The surface covered by the binder was a stretch of strands and the loops beside them, mixing exposed hydrophobic side chains with charged and polar groups. It belonged to a Tat pathway signal sequence domain protein from Kingella, and the sequence used may be just one domain of that protein.

The target: MKRIPILTAALLAATTFAAQAAPAGSESDIDSKKEVAYTCQILQDNKLQNIKLTAMYGIKNNQPIVAQVRINGVITPGMWRDTSFNLLNRFISNDPAERTTVWTTMPADASKLTQVDGGKLSVAEKAGAQQSVIADNCRLDKAATAKLNK

The starting design, a 93-residue minibinder: SAEKIFKEKVKALKEELKKRKGFKFEEEEGEKIILRIYKKDSEIKLILGSDPNDKTIYVNYEESGDEKFLKELKEIIVKVLFGSGFIIEPLKN

Here is the predicted structure of the unmutated complex.
């Protein structure tokens, strides 16, 4: 018999994650999902440390159009692809009254998302404010990524 | 400083491009750096800015020519510019 307190805590965490996974109204617009695992660097007390990060993408027409990032147990707001800037894959959360989160990666369509290095997570305290890097130099974790997409 | 790191990245981009056959480039320096990169009928014009008050590289570009070649060139550009400590943002017109 499973222990209710442990399973309840795990289910609540998973439920919270699922409730934050997709931007409003975007689920009907995507045709598939992909997840990519990275090892990134954070600067903590003037020392670079490795941290795990997972990017969760909604795909439409072979392009990632929405993303969320999970890092250190925290899930970002939903982020929309900036289609006016195609040099990089740039995803940005936009509420002018709230913190702006930006996930930027090397350019890739859905067929390449799980194969490319390069990612950076940054935040600004409000729209137009100066951004700070939260996680940098994200390197693809191929083995973890393969497990996430089975 | 942010400006010094920005200039180092532009230098690194030029060095990376010199490793490849047939690329030529021209640089104009002013408020922003304009770097023109071309080979035969293909060209990318990069417009690069930095803000001394933040660690952000602002990028705009214009391109013409062979689509496959330009895609490969853009990947080189991004790989060099997308580095530690700097955020890449669109340069606003």
């Amino acid at each position: 018999m499973k222990r209710i307190p442990i399973l309840t805590a795990a289910l609540l965490a998973a439920t919270t994650f699922a409730a934050q996974a997709a931007p409003a109204g975007s689920e009907s617009d995507i045709d598939s999902k992909k997840e990519v695992a990275y090892t990134c660097q954070i600067l903590q007390d003037n020392k670079l440390q490795n941290i795990k990060l997972t990017a969760m993408y909604g795909i439409k027409n072979n392009q990632p159009i929405v993303a969320q990032v999970r890092i250190n147990g925290v899930i970002t707001p939903g982020m929309w692809r900036d289609t006016s800037f195609n040099l990089l894959n740039r995803f940005i959360s936009n509420d002018p009254a709230e913190r702006t989160t930006v996930w930027t990666t090397m350019p890739a369509d859905a067929s390449k998302l799980t194969q490319v290095d390069g990612g950076k997570l940054s935040v600004a305290e409000k729209a137009g404010a100066q951004q700070s890097v939260i996680a940098d130099n994200c390197r693809l974790d191929k083995a973890a990524t393969a497990k996430l997409n089975k | 400083s942010a400006e010094k790191i920005f200039k180092e990245k532009v230098k690194a981009l030029k060095e990376e491009l010199k490793k490849r056959k047939g690329f030529k480039f021209e640089e104009e320096e002013g408020e922003k750096i304009i770097l023109r990169i071309y080979k035969k009928d293909s060209e990318i014009k990069l417009i690069l800015g930095s803000d001394p008050n933040d660690k952000t590289i602002y990028v705009n570009y214009e391109e013409s020519g062979d689509e496959k070649f330009l895609k490969e060139l853009k990947e080189i550009i991004v790989k060099v510019l997308f580095g530690s400590g700097f955020i890449i943002e669109p340069l606003k017109n």

Every structure and ranking here was computed, so the verdicts describe predicted interface quality and none was tested at the bench.

At the start, the binder's second helix and fourth strand met the target loop carrying Phe85, Leu87 and Leu88. The binder's loop from 82 to 86 ran past target Lys120, Asp136 and Asn137, and its fifth strand reached target Gln131, Val133 and Arg90. Each mutant was built on the running best and compared with it, and all substitutions refer to the binder.

The first mutant, F82W, ranked far higher and became the running best. In the binder's loop, Phe82 had rested against target Leu88, Thr104, Met106, Gly118, Gly119 and Lys120. Tryptophan kept all of these and added Thr105. Glycines leave backbone exposed for a flat ring to lie on, and the broader indole probably covered this patch more fully.

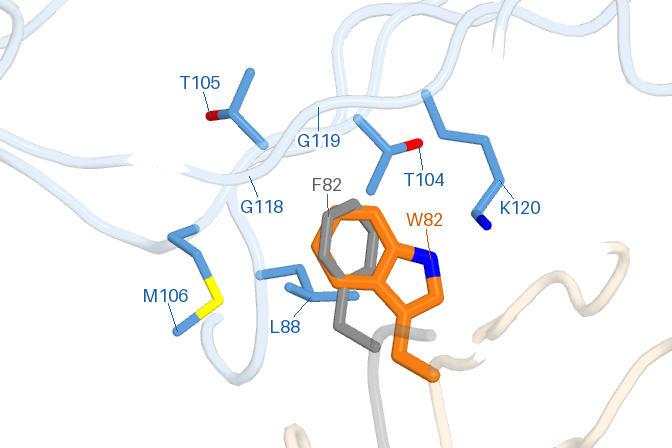
F82W beside target Leu88, Thr104, Met106 and Gly118 to Lys120, with the old side chain gray, the new one orange and the target's residues blue. These views use one predicted model apiece and draw its polar contacts as dashes; the text follows the consensus of the predictions, so the two can differ.

S84W/I87Y/E89R ranked far lower. Binder Trp84 traded a hydrogen bond to target Asn137 for packing around Gln41, Leu43 and Leu48, while binder Tyr87 bonded to the backbone of target Gln131 and Val133. Binder Glu89 had formed a salt bridge with target Arg90, and arginine put a like charge there instead. Repulsion may have hurt, but it could not be separated from the two bulky additions.

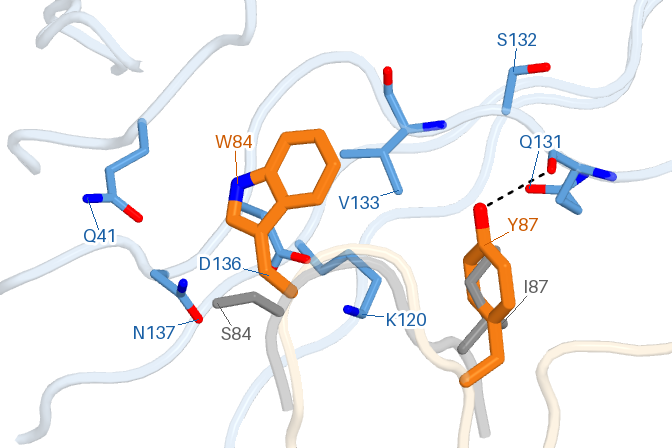
S84W and I87Y with target Gln41, Lys120, Gln131, Val133, Asp136 and Asn137.

I87Y on its own also fell far below the running best. Ile87, on the fifth strand, had packed against target Gln131 and Val133. Tyrosine instead met target Lys120, Asp136 and Asn137 in a shifted pose, and binder Trp82 and Gly83 lost their hold on Lys120. The ring was apparently too large for the original arrangement, and its new hydrogen bonds did not compensate.

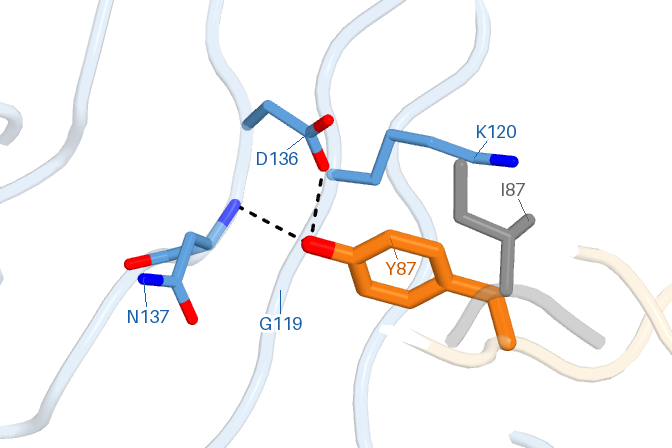
I87Y near target Lys120, Asp136 and Asn137, with the old binder laid onto the new pose.

With N53T/K74V/I88M, the ranking dropped steeply. The substituted residues kept their partners on the target: position 53 grazed Gln130, 74 touched Leu87, and 88 touched Phe85 and Leu88. However, binder Val78 came away from both target leucines, suggesting that the helix sat less snugly.

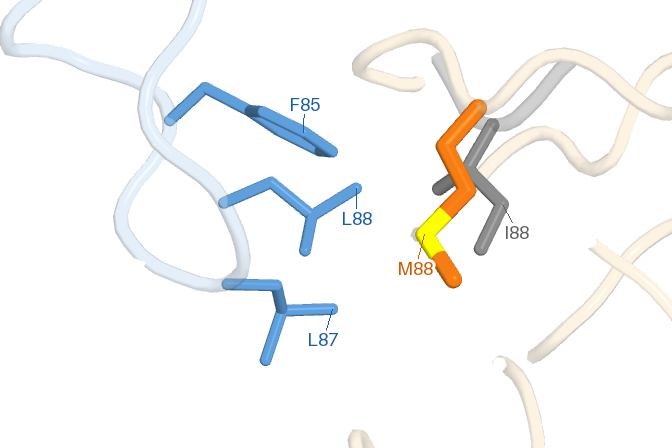
I88M with target Phe85, Leu87 and Leu88.

Y38K/W82F/S84H ranked far lower as well. Binder position 38 had no lasting contact either way, and His84 preserved the hydrogen bond to target Asn137. The smaller ring at 82 lost target Thr105 and Met106, making it the likeliest cause.

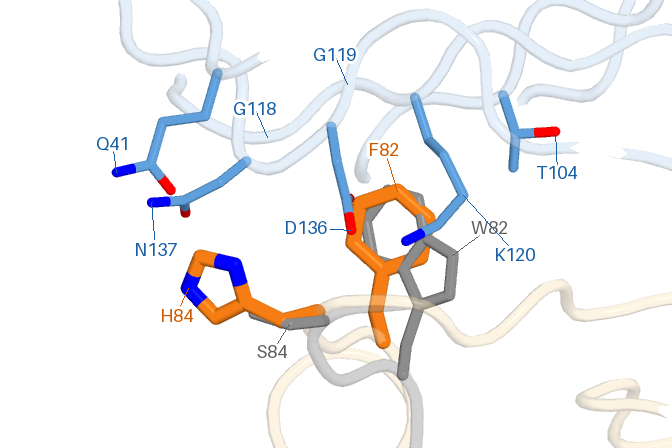
W82F and S84H with target Thr104, Gly118 to Lys120, Asp136 and Asn137.

Next came F86L/E89Q/P90F, which ranked far lower and could not be placed reliably on the target. Before the change, the backbone of binder Phe86 had bonded to target Lys120, Glu89 had paired with target Arg90, and Pro90 had leaned on target Phe85 and Arg90. With no trustworthy structure, the damage could not be traced.

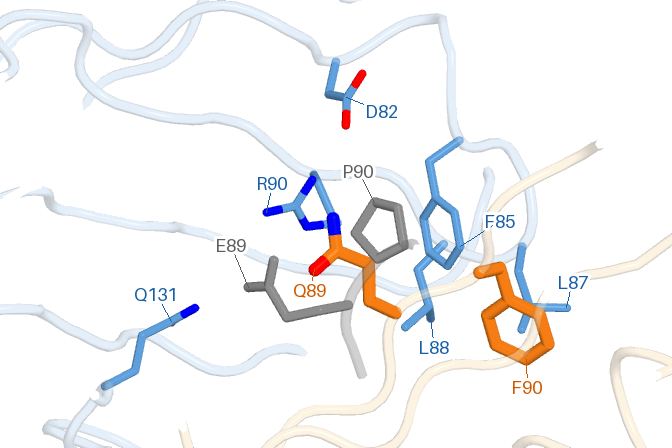
P90F and E89Q near target Phe85, Arg90 and Gln131, with the mutant laid onto the earlier design's pose.

Y61I/K74I/E89Y likewise landed far lower, with its position on the target uncertain. It altered binder Tyr61 and Lys74, both neighbours of target Leu87, and replaced the acid facing target Arg90 with a large ring. Disturbing both areas together may have been too much.

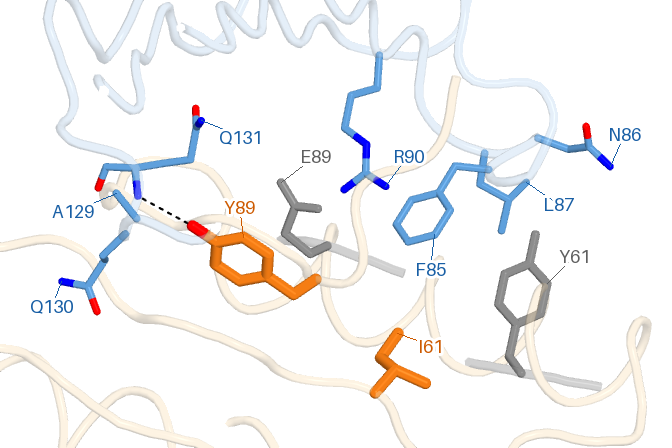
E89Y and Y61I with target Phe85, Leu87, Arg90 and Gln131.

V78L/F86W/I88L ranked higher and was carried forward. In the helix, binder Leu78 met the same target residues as valine had, Leu87, Leu88 and Met106, and its longer side chain may have filled that hydrophobic space better. Binder Trp86 kept the backbone bond to target Lys120, and binder Leu88 stayed on target Leu88 while leaving Phe85. Binder Tyr61 also gained packing and a backbone hydrogen bond with target Asn86. The credit belonged to the set as a whole.

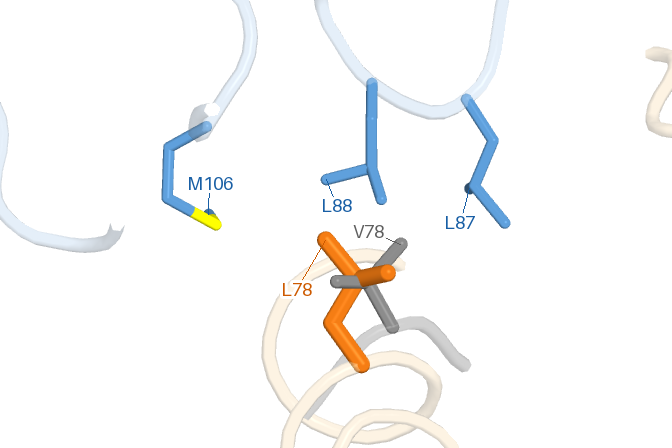
V78L with target Leu87, Leu88 and Met106.

Y61G/L78K/S84G came out far lower. Glycine at binder position 61 lost target Asn86 and only brushed Leu87, while binder Lys78 kept target Met106 but left both leucines. Binder Gly84 could no longer make the bond to target Asn137. Stripping away side chains and putting a charge by the hydrophobic patch were both plausible costs.

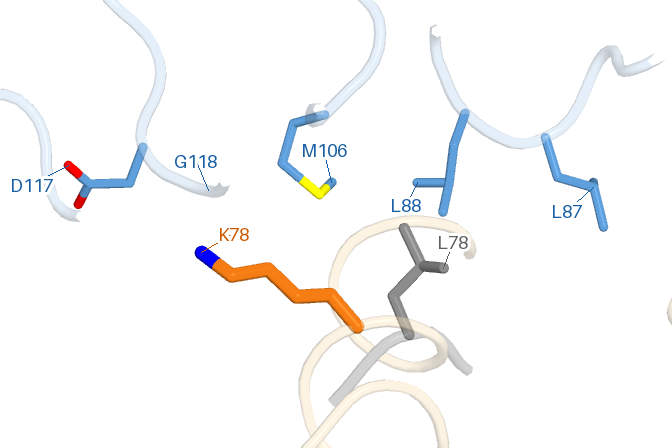
L78K with target Leu87, Leu88, Met106, Asp117 and Gly118.

The lone reversion W82F ranked far lower. Contact with target Thr105 disappeared, as did the backbone bond between binder Tyr61 and target Asn86. This isolated position 82 in a second background, and again the larger ring was strongly preferred.

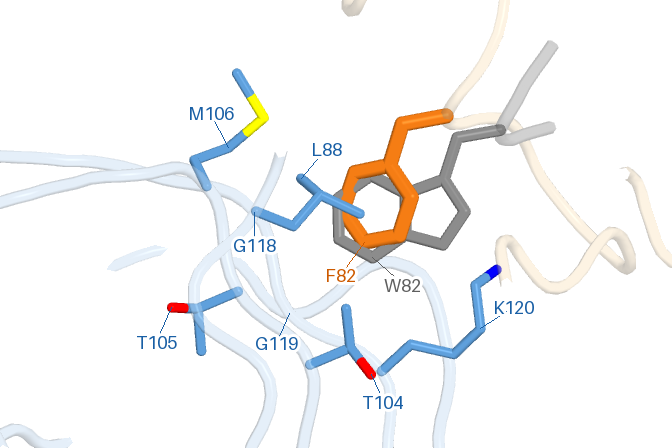
W82F with target Leu88, Thr104 to Met106 and Gly118 to Lys120.

K74R/E75V/E89S ranked about level, so the running best stayed. Binder Arg74 only skimmed target Leu87, and position 75 made no steady contact before or after. Binder Ser89 gave up both the salt bridge to target Arg90 and the hydrogen bond to Gln131. Those links seemed dispensable here, perhaps because water competes well for exposed polar groups, although the other substitutions could have masked a cost.

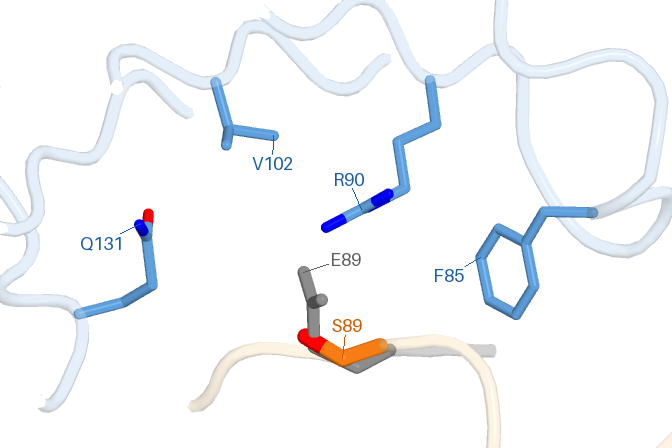
E89S with target Phe85, Arg90, Val102 and Gln131.

For W82T/G85Y/I87N, the ranking was far lower and no dependable pose emerged. The binder lost its indole, and a polar amide replaced the isoleucine that had rested on target Val133. Tyrosine might also have strained the loop where binder Gly85 had bonded through its backbone to target Asp136.

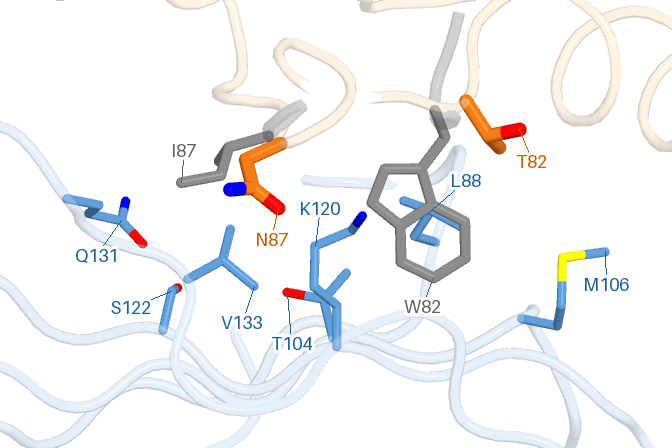
W82T and I87N near target Leu88, Thr104, Met106, Gln131 and Val133, with the mutant laid onto the earlier design's pose.

K74F/L88M/E89Y ranked far lower, again without a convincing placement. Binder Lys74 and Leu88 had touched target Leu87 and Leu88, respectively, and Glu89 had faced target Arg90. Methionine at 88 and tyrosine at 89 had each appeared in a lower-ranked mutant before, but neither was tried alone.

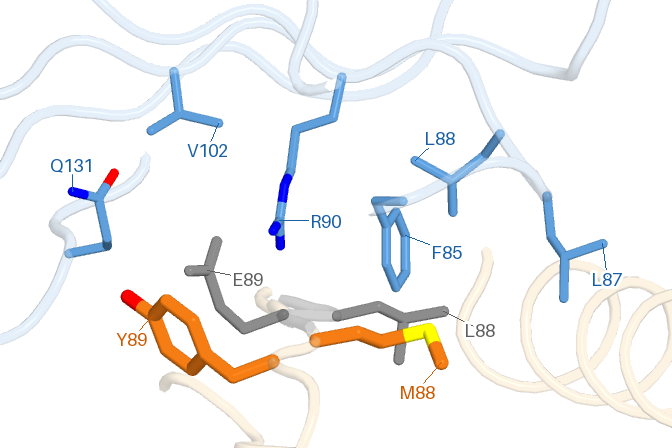
E89Y and L88M with target Phe85, Leu87, Leu88, Arg90 and Gln131.

Y38R/S84F/P90I finished far below the running best. Binder position 38 remained out of steady contact. Binder Phe84 exchanged the bond to target Asn137 for packing around Gln41 to Leu43 and Leu48, and binder Ile90 left target Arg90 to reach Leu87 and Leu88. Meanwhile, binder Tyr61 lost target Asn86, and Glu89 lost target Gln131. The added hydrophobic contact seemed to come at the expense of the existing fit.

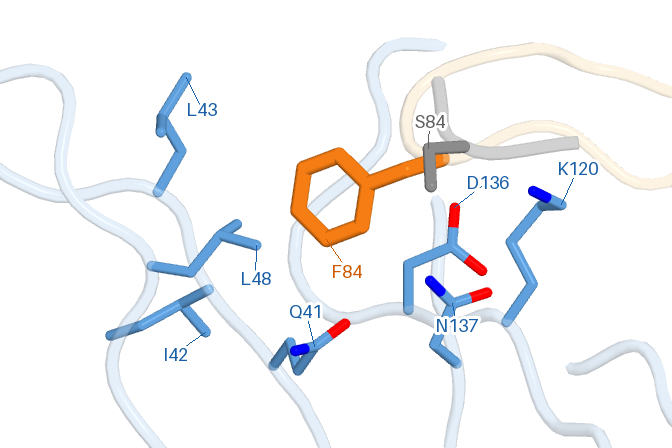
S84F with target Gln41 to Leu43, Leu48, Asp136 and Asn137.

W82F/W86D/P90V ranked far lower, and its pose was unresolved. Shrinking the ring at binder position 82 had already proved costly by itself. That left it unclear what was added by an acid at 86, whose backbone had bonded to target Lys120, or by losing the proline beside target Phe85 and Arg90.

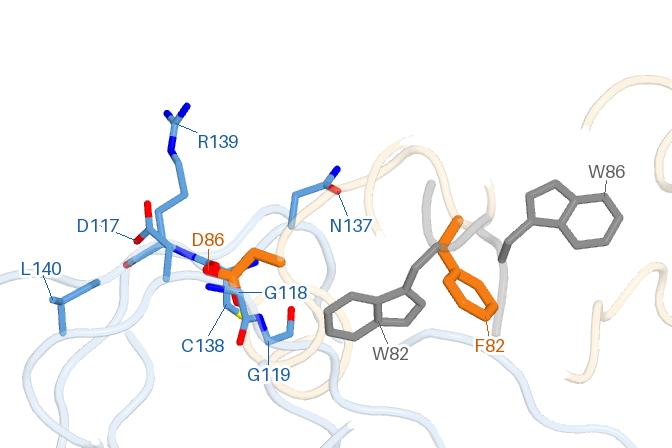
W82F and W86D near target Asp117 to Gly119 and Asn137 to Leu140, with the mutant laid onto the earlier design's pose.

D51E/Y61V/G83T ranked higher and became the running best. Binder position 51 made no steady contact, Val61 retained the tyrosine's contacts with target Asn86 and Leu87, and Thr83 kept the backbone bond to target Lys120. The gains lay in the helix, where binder Lys74 bonded to the backbone of target Asn86 and binder Ile77 reached target Leu87. A smaller residue at 61 may have let the helix settle closer, though no substitution was isolated.

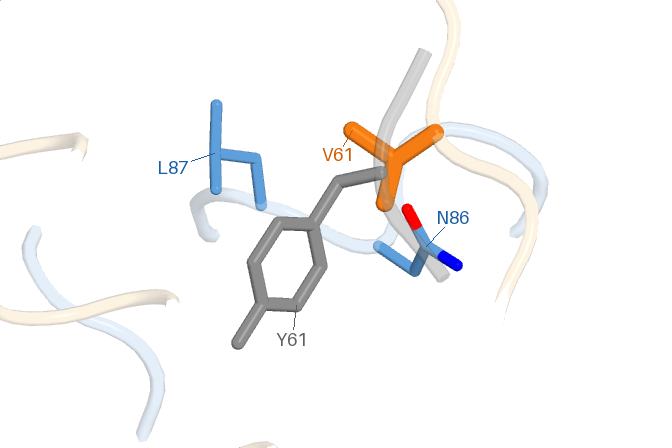
Y61V with target Asn86 and Leu87.

That mutant was the best overall, ranking far higher than the start with a confidently predicted interface. It carried D51E/Y61V/V78L/F82W/G83T/F86W/I88L.

The final sequence: SAEKIFKEKVKALKEELKKRKGFKFEEEEGEKIILRIYKKDSEIKLILGSEPNDKTIYVNVEESGDEKFLKELKEIILKVLWTSGWILEPLKN

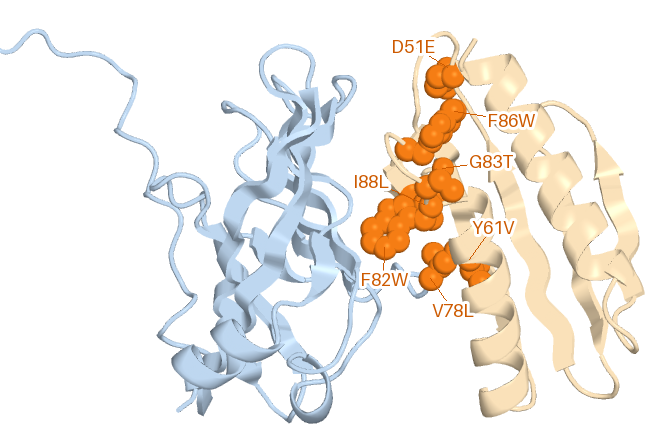
The whole final complex, with the target pale blue, the binder pale orange and the side chains that differ from the start as orange spheres.

For this target, the predictions favored above all a tryptophan at binder position 82, spread over target Leu88, Thr104 to Met106 and Gly118 to Lys120. They also favored a compact aliphatic residue at 87, against target Gln131 and Val133, where tyrosine alone was very costly. With less direct evidence, they favored covering target Leu87 and Leu88 with moderately sized hydrophobic side chains: valine at binder 61, isoleucine at 77, and leucine at 78 and 88.

The best models kept backbone hydrogen bonds from binder positions 83, 85 and 86 to target Lys120 and Asp136, with serine at 84 bonded to target Asn137 and proline at 90 against target Phe85. Opposite target Arg90, either glutamate or serine at 89 appeared acceptable. The clearest things to avoid were a smaller ring at 82 and tyrosine at 87. Aromatics at 84 or 89, a positive charge at 78 or 89, and replacement of Pro90 all accompanied much lower rankings too, though only in combination with other substitutions.